# Shaping a minibinder for a phosphotransferase

A tryptophan stands out on the last strand of the target, a phosphotransferase from Lysinibacillus telephonicus. The binder's 68 residues include two helices, a contacting strand and loops. All structures and binding effects described here are computed, and none is measured.

Target sequence: MTFERGIYIITGIMASGKSTIAQMLAEQFEKGVHVRGDIFRKMIVKGNIDMTPDYSQSAVEQLKLRYKMAAKVAEMYYNAGFSVVIQDTYLGKEVISFLNEFESKPVYFITLNPSVESIINREQKRNKTGYTTWQVEPLYEVLINENPKIGLWIDS

Starting binder: MSEEYKELLKKFDGILSDEEKLALVAILMVAINKEFPGKLVRVRVYKDENGEPEIEKEESESNEFKFR

Computed backbone of the complex, before any changes:
């Protein structure tokens, strides 16, 4: 079974399985790369400004920078003959600006949308290490109401 | 769900959770069928009344986006 070489973008809120699925998808190609979006955020040692529900302009600017870096890294690997799976929490209207950074084809955009109950159950079982600032429900509402309805949506 | 997809699901038994298997298989189905960004493709993944995994594909056109 041969899968088309391309750039695959996987988004979802916390505990959606996006990292595990992205890794496994990348492993299905003969030459596959998994670009984890959190590495670019963590490269900012001082001066990081995280996205919050209130959408500070400075946080949006850093988000766009992170998106641009992920797209450039993906393009470099793609041009070197790899398939690339990019995984991060791509939420809201800034998703369109991210998608416009890609020049290579094909680009597949995948949204993982498990039920809120499933996400909450997984989050509780994972031990609470990352999401003390946000409740699941507000991020779920951003995904449902603000993300562009394009590409592959997987409701589970 | 075709037997080809059921066989694909079995390859990930013991590796991924049921929900992860179904999501991954749905992605691979889109890639095999060469369905491209620019229209909405929704799938629903679930277990039926007998506990058997199912993938239901629904296509809808709401906001077409073209990559350059």
């Amino acid at each position: 079974m041969t899968f088309e070489r391309g750039i695959y973008i996987i988004t979802g809120i916390m505990a959606s399985g996006k990292s595990t699925i992205a890794q496994m998808l990348a492993e299905q190609f003969e030459k596959g790369v998994h670009v984890r979006g959190d590495i670019f955020r963590k490269m900012i040692v001082k001066g990081n400004i995280d996205m919050t529900p209130d959408y500070s302009q400075s946080a949006v600017e850093q988000l766009k920078l992170r998106y641009k870096m992920a797209a450039k890294v993906a393009e470099m690997y793609y041009n070197a003959g790899f398939s690339v799976v990019i995984q991060d929490t791509y939420l809201g209207k800034e998703v369109i600006s991210f998608l416009n950074e890609f020049e290579s084809k094909p680009v597949y955009f995948i949204t993982l949308n498990p039920s809120v109950e499933s996400i909450i159950n997984r989050e509780q079982k994972r031990n609470k290490t990352g999401y003390t600032t946000w409740q699941v429900e507000p991020l779920y509402e951003v995904l449902i109401n603000e993300n562009p309805k394009i590409g592959l949506w997987i409701d589970s | 769900m075709s037997e080809e997809y059921k066989e694909l699901l079995k390859k990930f038994d013991g590796i991924l959770s049921d929900e992860e298997k179904l999501a991954l298989v749905a992605i691979l189905m889109v890639a095999i069928n060469k369905e491209f960004p620019g229209k909405l493709v929704r799938v629903r993944v679930y277990k039926d009344e007998n506990g058997e995994p199912e993938i239901e594909k629904e296509e809808s056109e709401s906001n077409e986006f073209k990559f350059r």

Each design makes replacements in the parent, the best binder so far, and is compared with it. Residues belong to the binder unless identified as the target's.

## 1. What does I32→F + V43→A + F67→M do?

Predicted binding is about the same, so the starting binder remains the parent. Loop residue 32 trades the target's M1 and F3 for its Y8. On the strand, alanine loses valine's packing against target L152 and I154 but keeps the backbone hydrogen bonds to target W153 and D155. Near the tail, methionine gives up phenylalanine's contacts with target L99, K105 and V107. These shifts may be minor or may cancel.

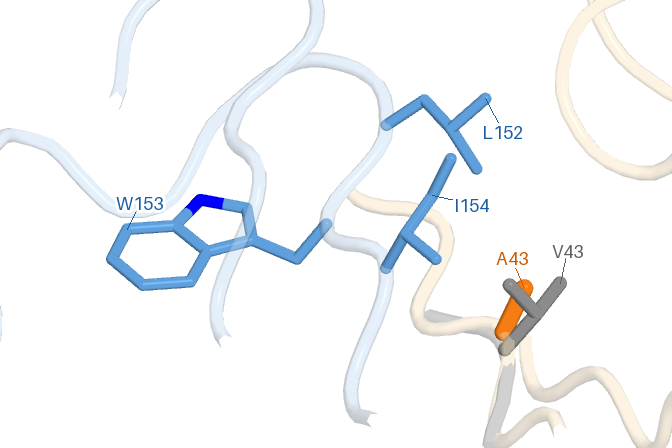
V43→A beside target L152, W153 and I154, with the old side chain gray, the new one orange and target residues blue. Each close-up shows one of several predicted models, with close polar atoms joined by dashes; a bond that most other predictions lack is treated as absent in the text.

## 2. How does F65→E fare?

It leaves predicted binding essentially unchanged and is not kept. The loop phenylalanine rests on the target's hydrophobic I96, L99 and I150, whereas charged glutamate finds no lasting partner. Neighboring F67 also loses contacts, so this end of the binder appears to contribute little.

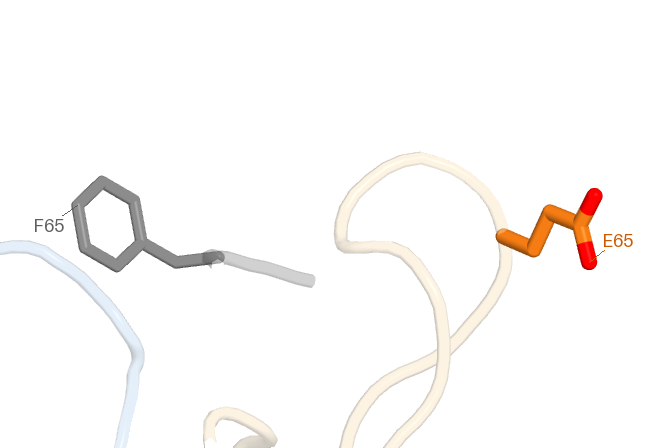
F65→E, with the old binder laid onto the new pose and no target residue near enough to draw.

## 3. What follows from V45→K?

Predicted binding is far weaker, and the parent stays. The strand valine lies against target I154 and S156, and its backbone bonds to target D155. With lysine, no reliable bound arrangement emerges. A long, charged side chain probably fits poorly where a compact, strand-favoring one covers a nonpolar surface.

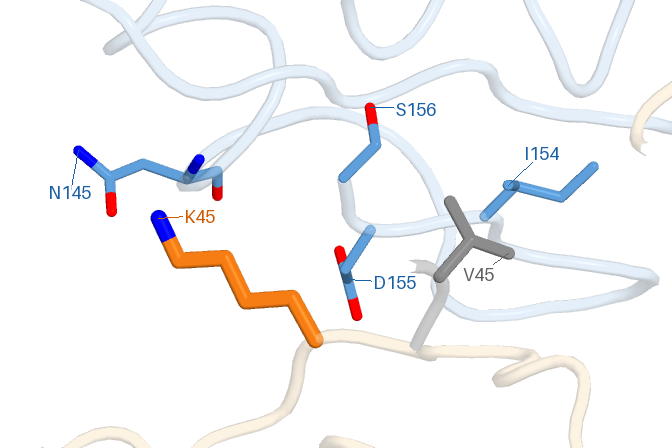
V45→K laid onto the earlier design's pose, with target N145, I154, D155 and S156.

## 4. What is the effect of R42→T + F65→M?

The design comes out behind in the prediction and is dropped. Its placement on the target is uncertain. The strand's R42 lies along target W153 and forms a salt bridge with target D155, which short, neutral threonine cannot reproduce. Since position 65 tolerates even glutamate, losing arginine is the likelier cause, though it is not tested alone.

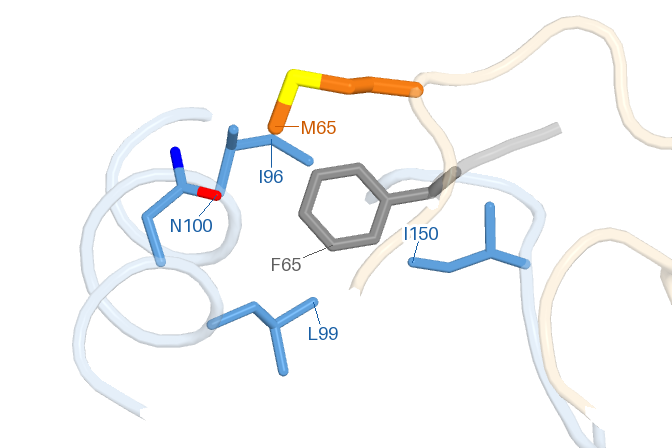
F65→M with target I96, L99, N100 and I150.

## 5. How does E19→S + E35→I + R42→Y compare?

This combination is predicted to weaken binding and is set aside. In the parent, E19 on the second helix hydrogen-bonds to target S118 and pairs with target R122, while loop residue E35 only grazes target Y108. Removing the charges at both 19 and 42 plausibly hurts, but the design has no dependable pose to inspect.

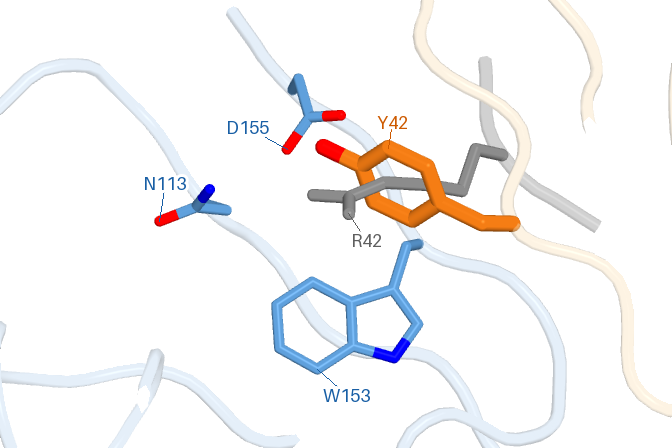
R42→Y laid onto the earlier design's pose, with target N113, W153 and D155.

## 6. What comes of F12→K + E19→H + L24→I?

These replacements are predicted to destabilize the complex, so the parent stands. F12 on the first helix covers target M24 and Q28, and L24 on the second meets target L25. Lysine puts charge into that packing, histidine removes the acidic partner of target R122, and isoleucine is less suited to helices. With no clear pose, any could be responsible.

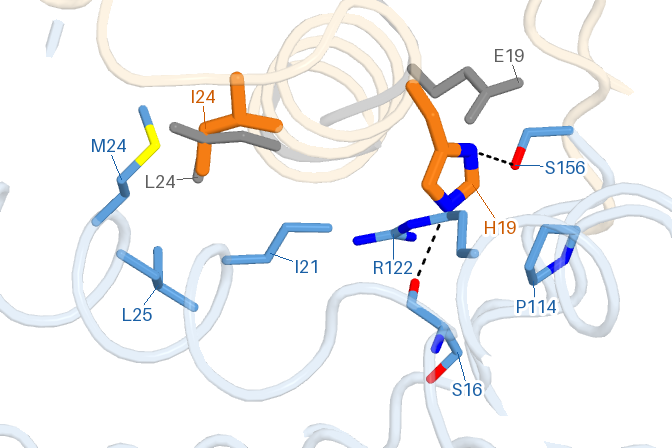
E19→H + L24→I with target residues including I21, M24, L25 and R122.

## 7. What happens with P37→E + N63→Y?

The prediction shows no real difference, and neither is retained. Both residues sit in loops. Glutamate loses proline's contact with target V107, while tyrosine reaches target I150, where asparagine has no steady contact. One nonpolar contact may offset the other.

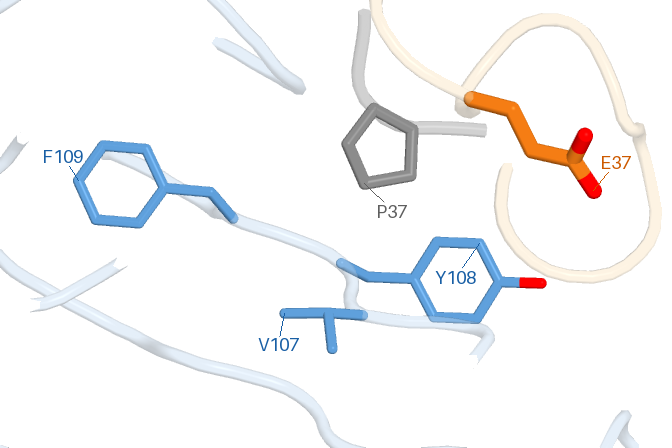
P37→E with target V107, Y108 and F109.

## 8. How does A23→G + L40→Y + N63→G perform?

Predicted binding is weaker, and the design is discarded. The parent's A23 touches target I154 from the second helix, and its strand residue L40 lies on target K149, I150 and W153. Glycine removes alanine's methyl group and tends to loosen helices, while at 63 it adds loop flexibility. The new pose is too uncertain to settle the cause.

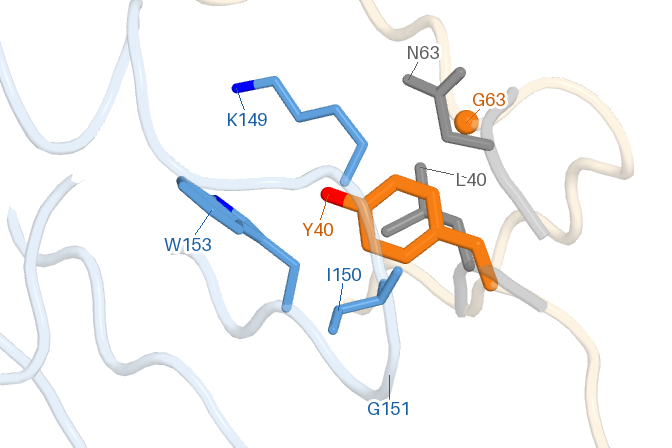
L40→Y + N63→G with target K149, I150, G151 and W153.

## 9. What does L40→Y + V41→I do?

The pair is predicted to strengthen binding, and this design becomes the parent. Both strand residues keep their partners: tyrosine lies on target K149, I150 and W153, while isoleucine packs against target L152 and bonds through its backbone to target G151 and W153. Larger side chains may cover these surfaces more fully, though neither can be credited alone. The result also points toward the glycines, or their combination with tyrosine, as the trouble in design 8.

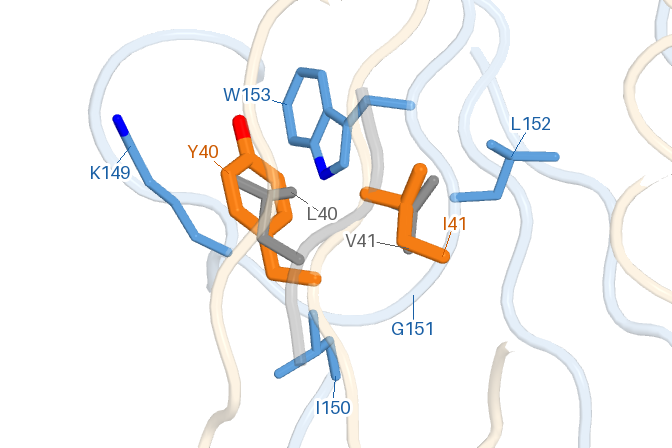
L40→Y + V41→I with target K149, I150, G151, L152 and W153.

## 10. What follows from L16→D?

Predicted binding holds level, and leucine stays. This loop residue between the helices touches target M24, and aspartate lets go, as does F12. Meanwhile L8 gains target F3 and L28 gains target L25, which may compensate.

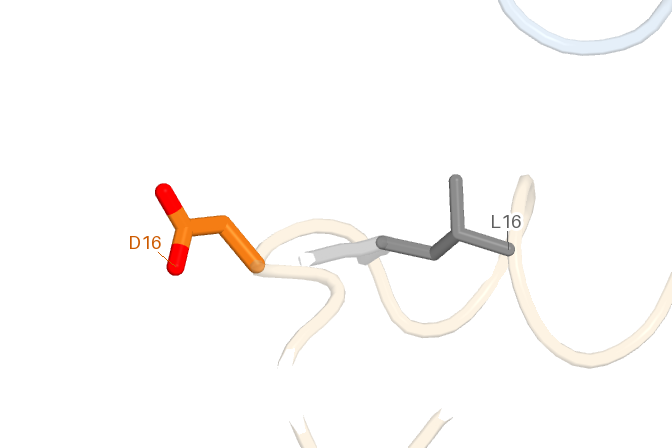
L16→D, with the old binder laid onto the new pose and no target residue within drawing range.

## 11. How does K11→R + L16→F fare?

It finishes about even with the parent in the prediction and is not adopted. On the first helix, arginine preserves lysine's hydrogen bond to target Q28 and adds packing on target F3. Phenylalanine keeps target M24, but F12 and I15 lose it, suggesting that the extra bulk merely redistributes contact.

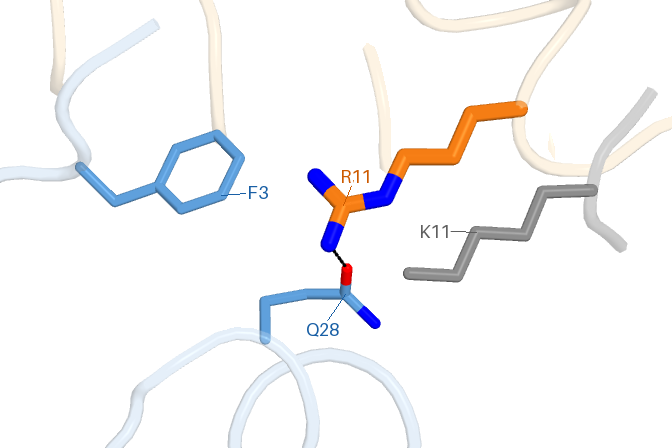
K11→R with target F3 and Q28.

## 12. What is the effect of I27→L + A31→K + R68→Y?

The set is predicted to diminish binding and goes no further. On the second helix, leucine retains isoleucine's contacts with target I110 and I154 but loses target L25. Just past the helix, lysine abandons alanine's contact with target Y8. The terminal residue hardly meets the target in either form, so disturbed packing at 27 and 31 seems the likelier explanation.

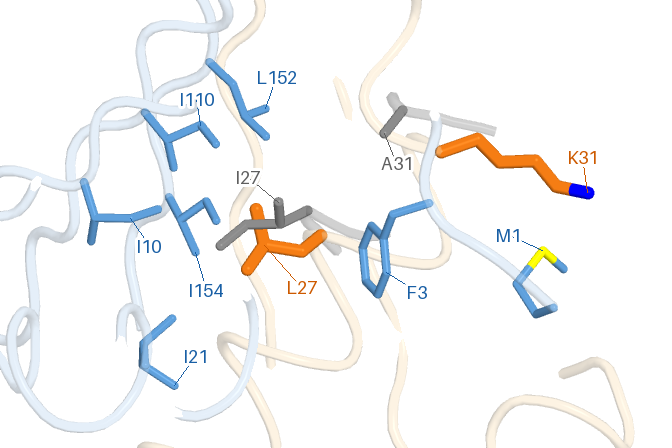
I27→L + A31→K with target residues including F3, I110, L152 and I154.

## 13. How does F12→M + A31→L compare?

It comes out behind in the prediction, leaving the parent in place. Methionine keeps target M24 but loses target Q28, as does K11. Leucine adds target Y108 to the contact with target Y8, yet more contact need not mean better fit. Losing the aromatic ring or crowding position 31 could each be costly.

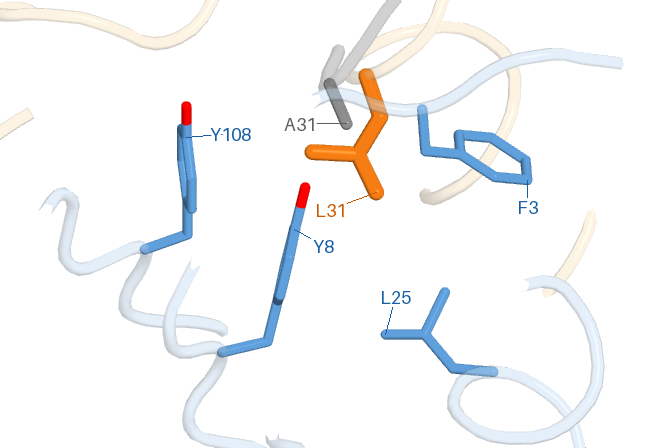
A31→L with target F3, Y8, L25 and Y108.

## 14. What comes of V43→A?

Predicted binding is stronger, and alanine joins the parent. The side chain no longer touches target L152, but the backbone bonds to target W153 and D155 persist. A26 now reaches target I154 and V30 reaches target Y108, suggesting that a smaller strand residue lets the second helix settle closer. In design 1, the accompanying replacements or the different parent may mask this benefit.

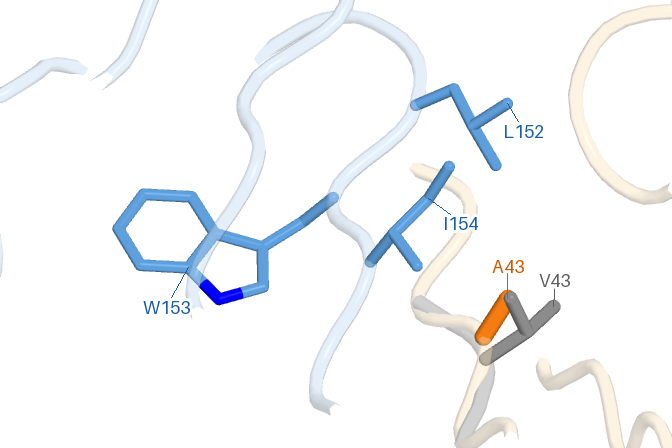
V43→A with target L152, W153 and I154.

## 15. What happens with E20→Q?

It is predicted to weaken binding and is not kept. Early in the second helix, glutamate contacts target T20 and I21, while neutral glutamine holds only the latter. The newly gained contacts of A26 and V30 also disappear, so the helix may sit less snugly.

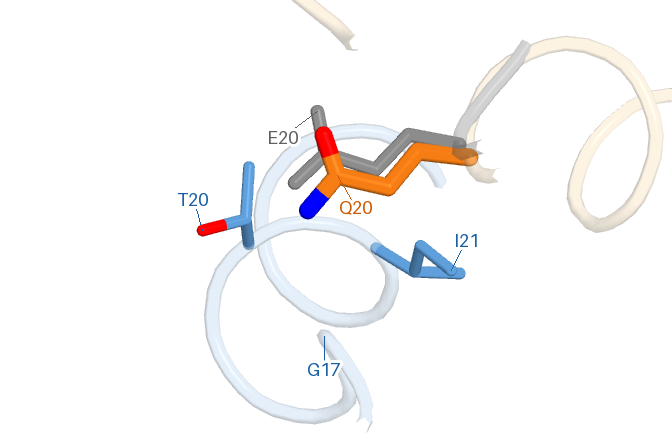
E20→Q with target G17, T20 and I21.

## 16. How does A26→V + I27→F + E64→S perform?

The design falls far behind in the prediction and is dropped. The pose shifts, with phenylalanine leaving isoleucine's partners, target I110 and I154, for target M1, F3, M24 and Q28. Valine adds target I21, and loop serine loses glutamate's hydrogen bond to the backbone of target K149. Extra bulk on the second helix probably forces a poorer seating.

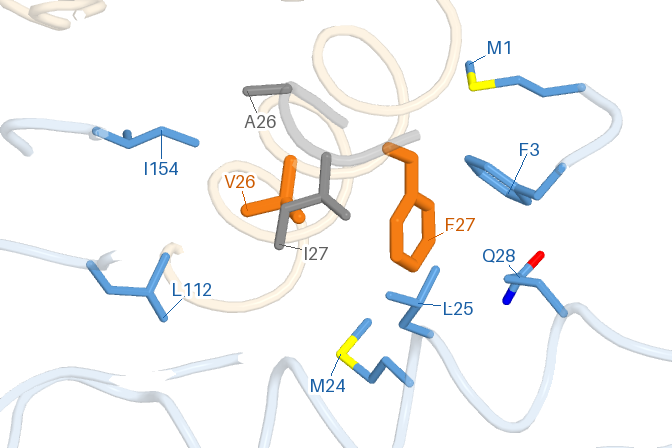
I27→F + A26→V with target residues including F3, M24, L25 and I154.

## 17. What does E20→Q + I32→K + E35→D do?

Together they are predicted to stabilize the complex, and all pass into the parent. Glutamine again loses target T20. In the loop, lysine leaves target M1 and F3 and only brushes target T2 and E4, while aspartate has no steady partner. I27 gains target Y8, and A31 gains target E4. Since E20→Q alone is unfavorable, the loop replacements presumably matter, perhaps through lysine's attraction to target E4, but the contacts offer no clear explanation.

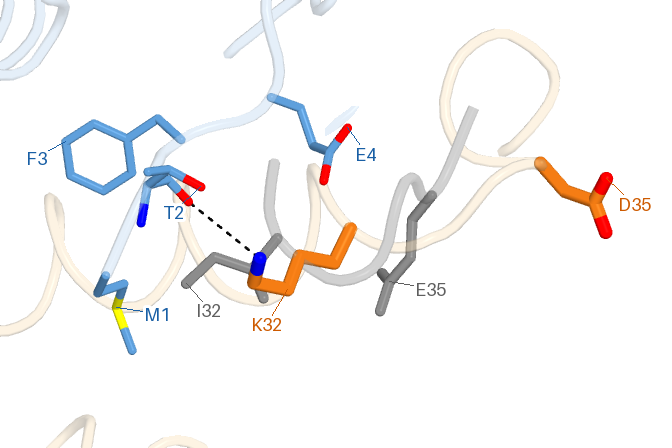
I32→K + E35→D with target M1, T2, F3 and E4.

## 18. What follows from P37→L?

Leucine is predicted to boost binding and is carried forward. The parent's loop proline only skims target V107, whereas leucine packs against it, and neighboring F36 gains target F109. A longer nonpolar side chain and a freer backbone probably help the loop fit this strand, which glutamate fails to engage in design 7.

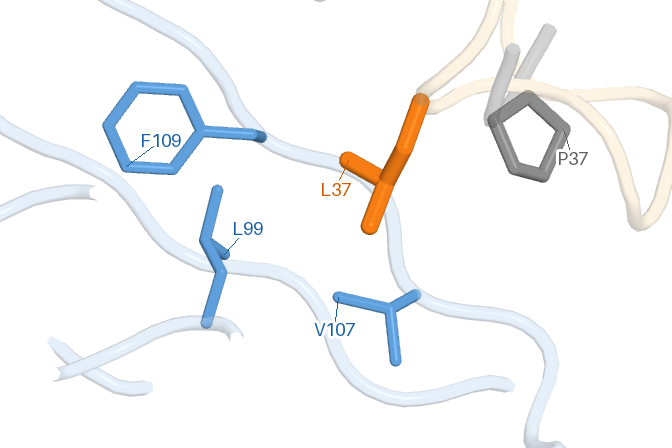
P37→L with target L99, V107 and F109.

## What this target wants

The best design overall carries E20→Q + I32→K + E35→D + P37→L + L40→Y + V41→I + V43→A. Its predicted binding is far stronger than that of the start, with a confidently modelled interface.

Final binder: MSEEYKELLKKFDGILSDEQKLALVAILMVAKNKDFLGKYIRARVYKDENGEPEIEKEESESNEFKFR

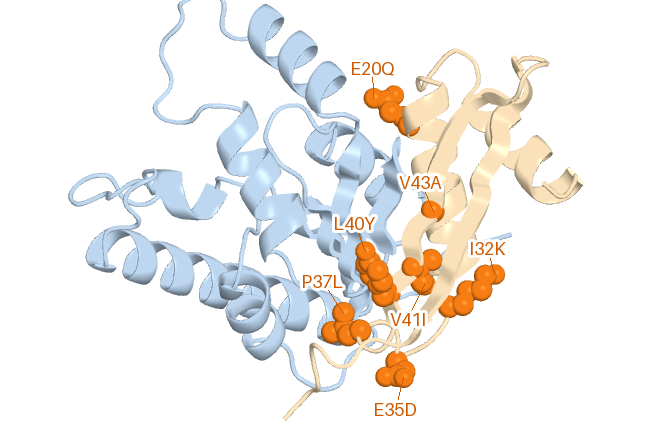
The final complex, with the target pale blue, the binder pale orange and side chains differing from the start as orange spheres.

The predictions favor a binder strand paired through its backbone with target G151, W153 and D155. Its preferred side chains are tyrosine and isoleucine together at 40 and 41, a small alanine at 43 and a compact, nonpolar valine at 45.

Beside the strand, they favor a closely fitted hydrophobic helix face: alanines at 23 and 26 against target I154, and I27 against target F3, Y8, L25 and I110. The following loop does well with a small A31 by target Y8 and leucine at 37 on target V107. Aromatic F12 and the salt bridges from E19 to target R122 and R42 to target D155 look worth keeping, although evidence for these, and for the helix face and A31, comes from combined replacements.

Positions 16 and 65 tolerate acidic residues without predicted gain. The predictions argue against lysine at 45 and glutamine at 20 on its own and, less directly, against glycine at 23 or added bulk at 26, 27 and 31.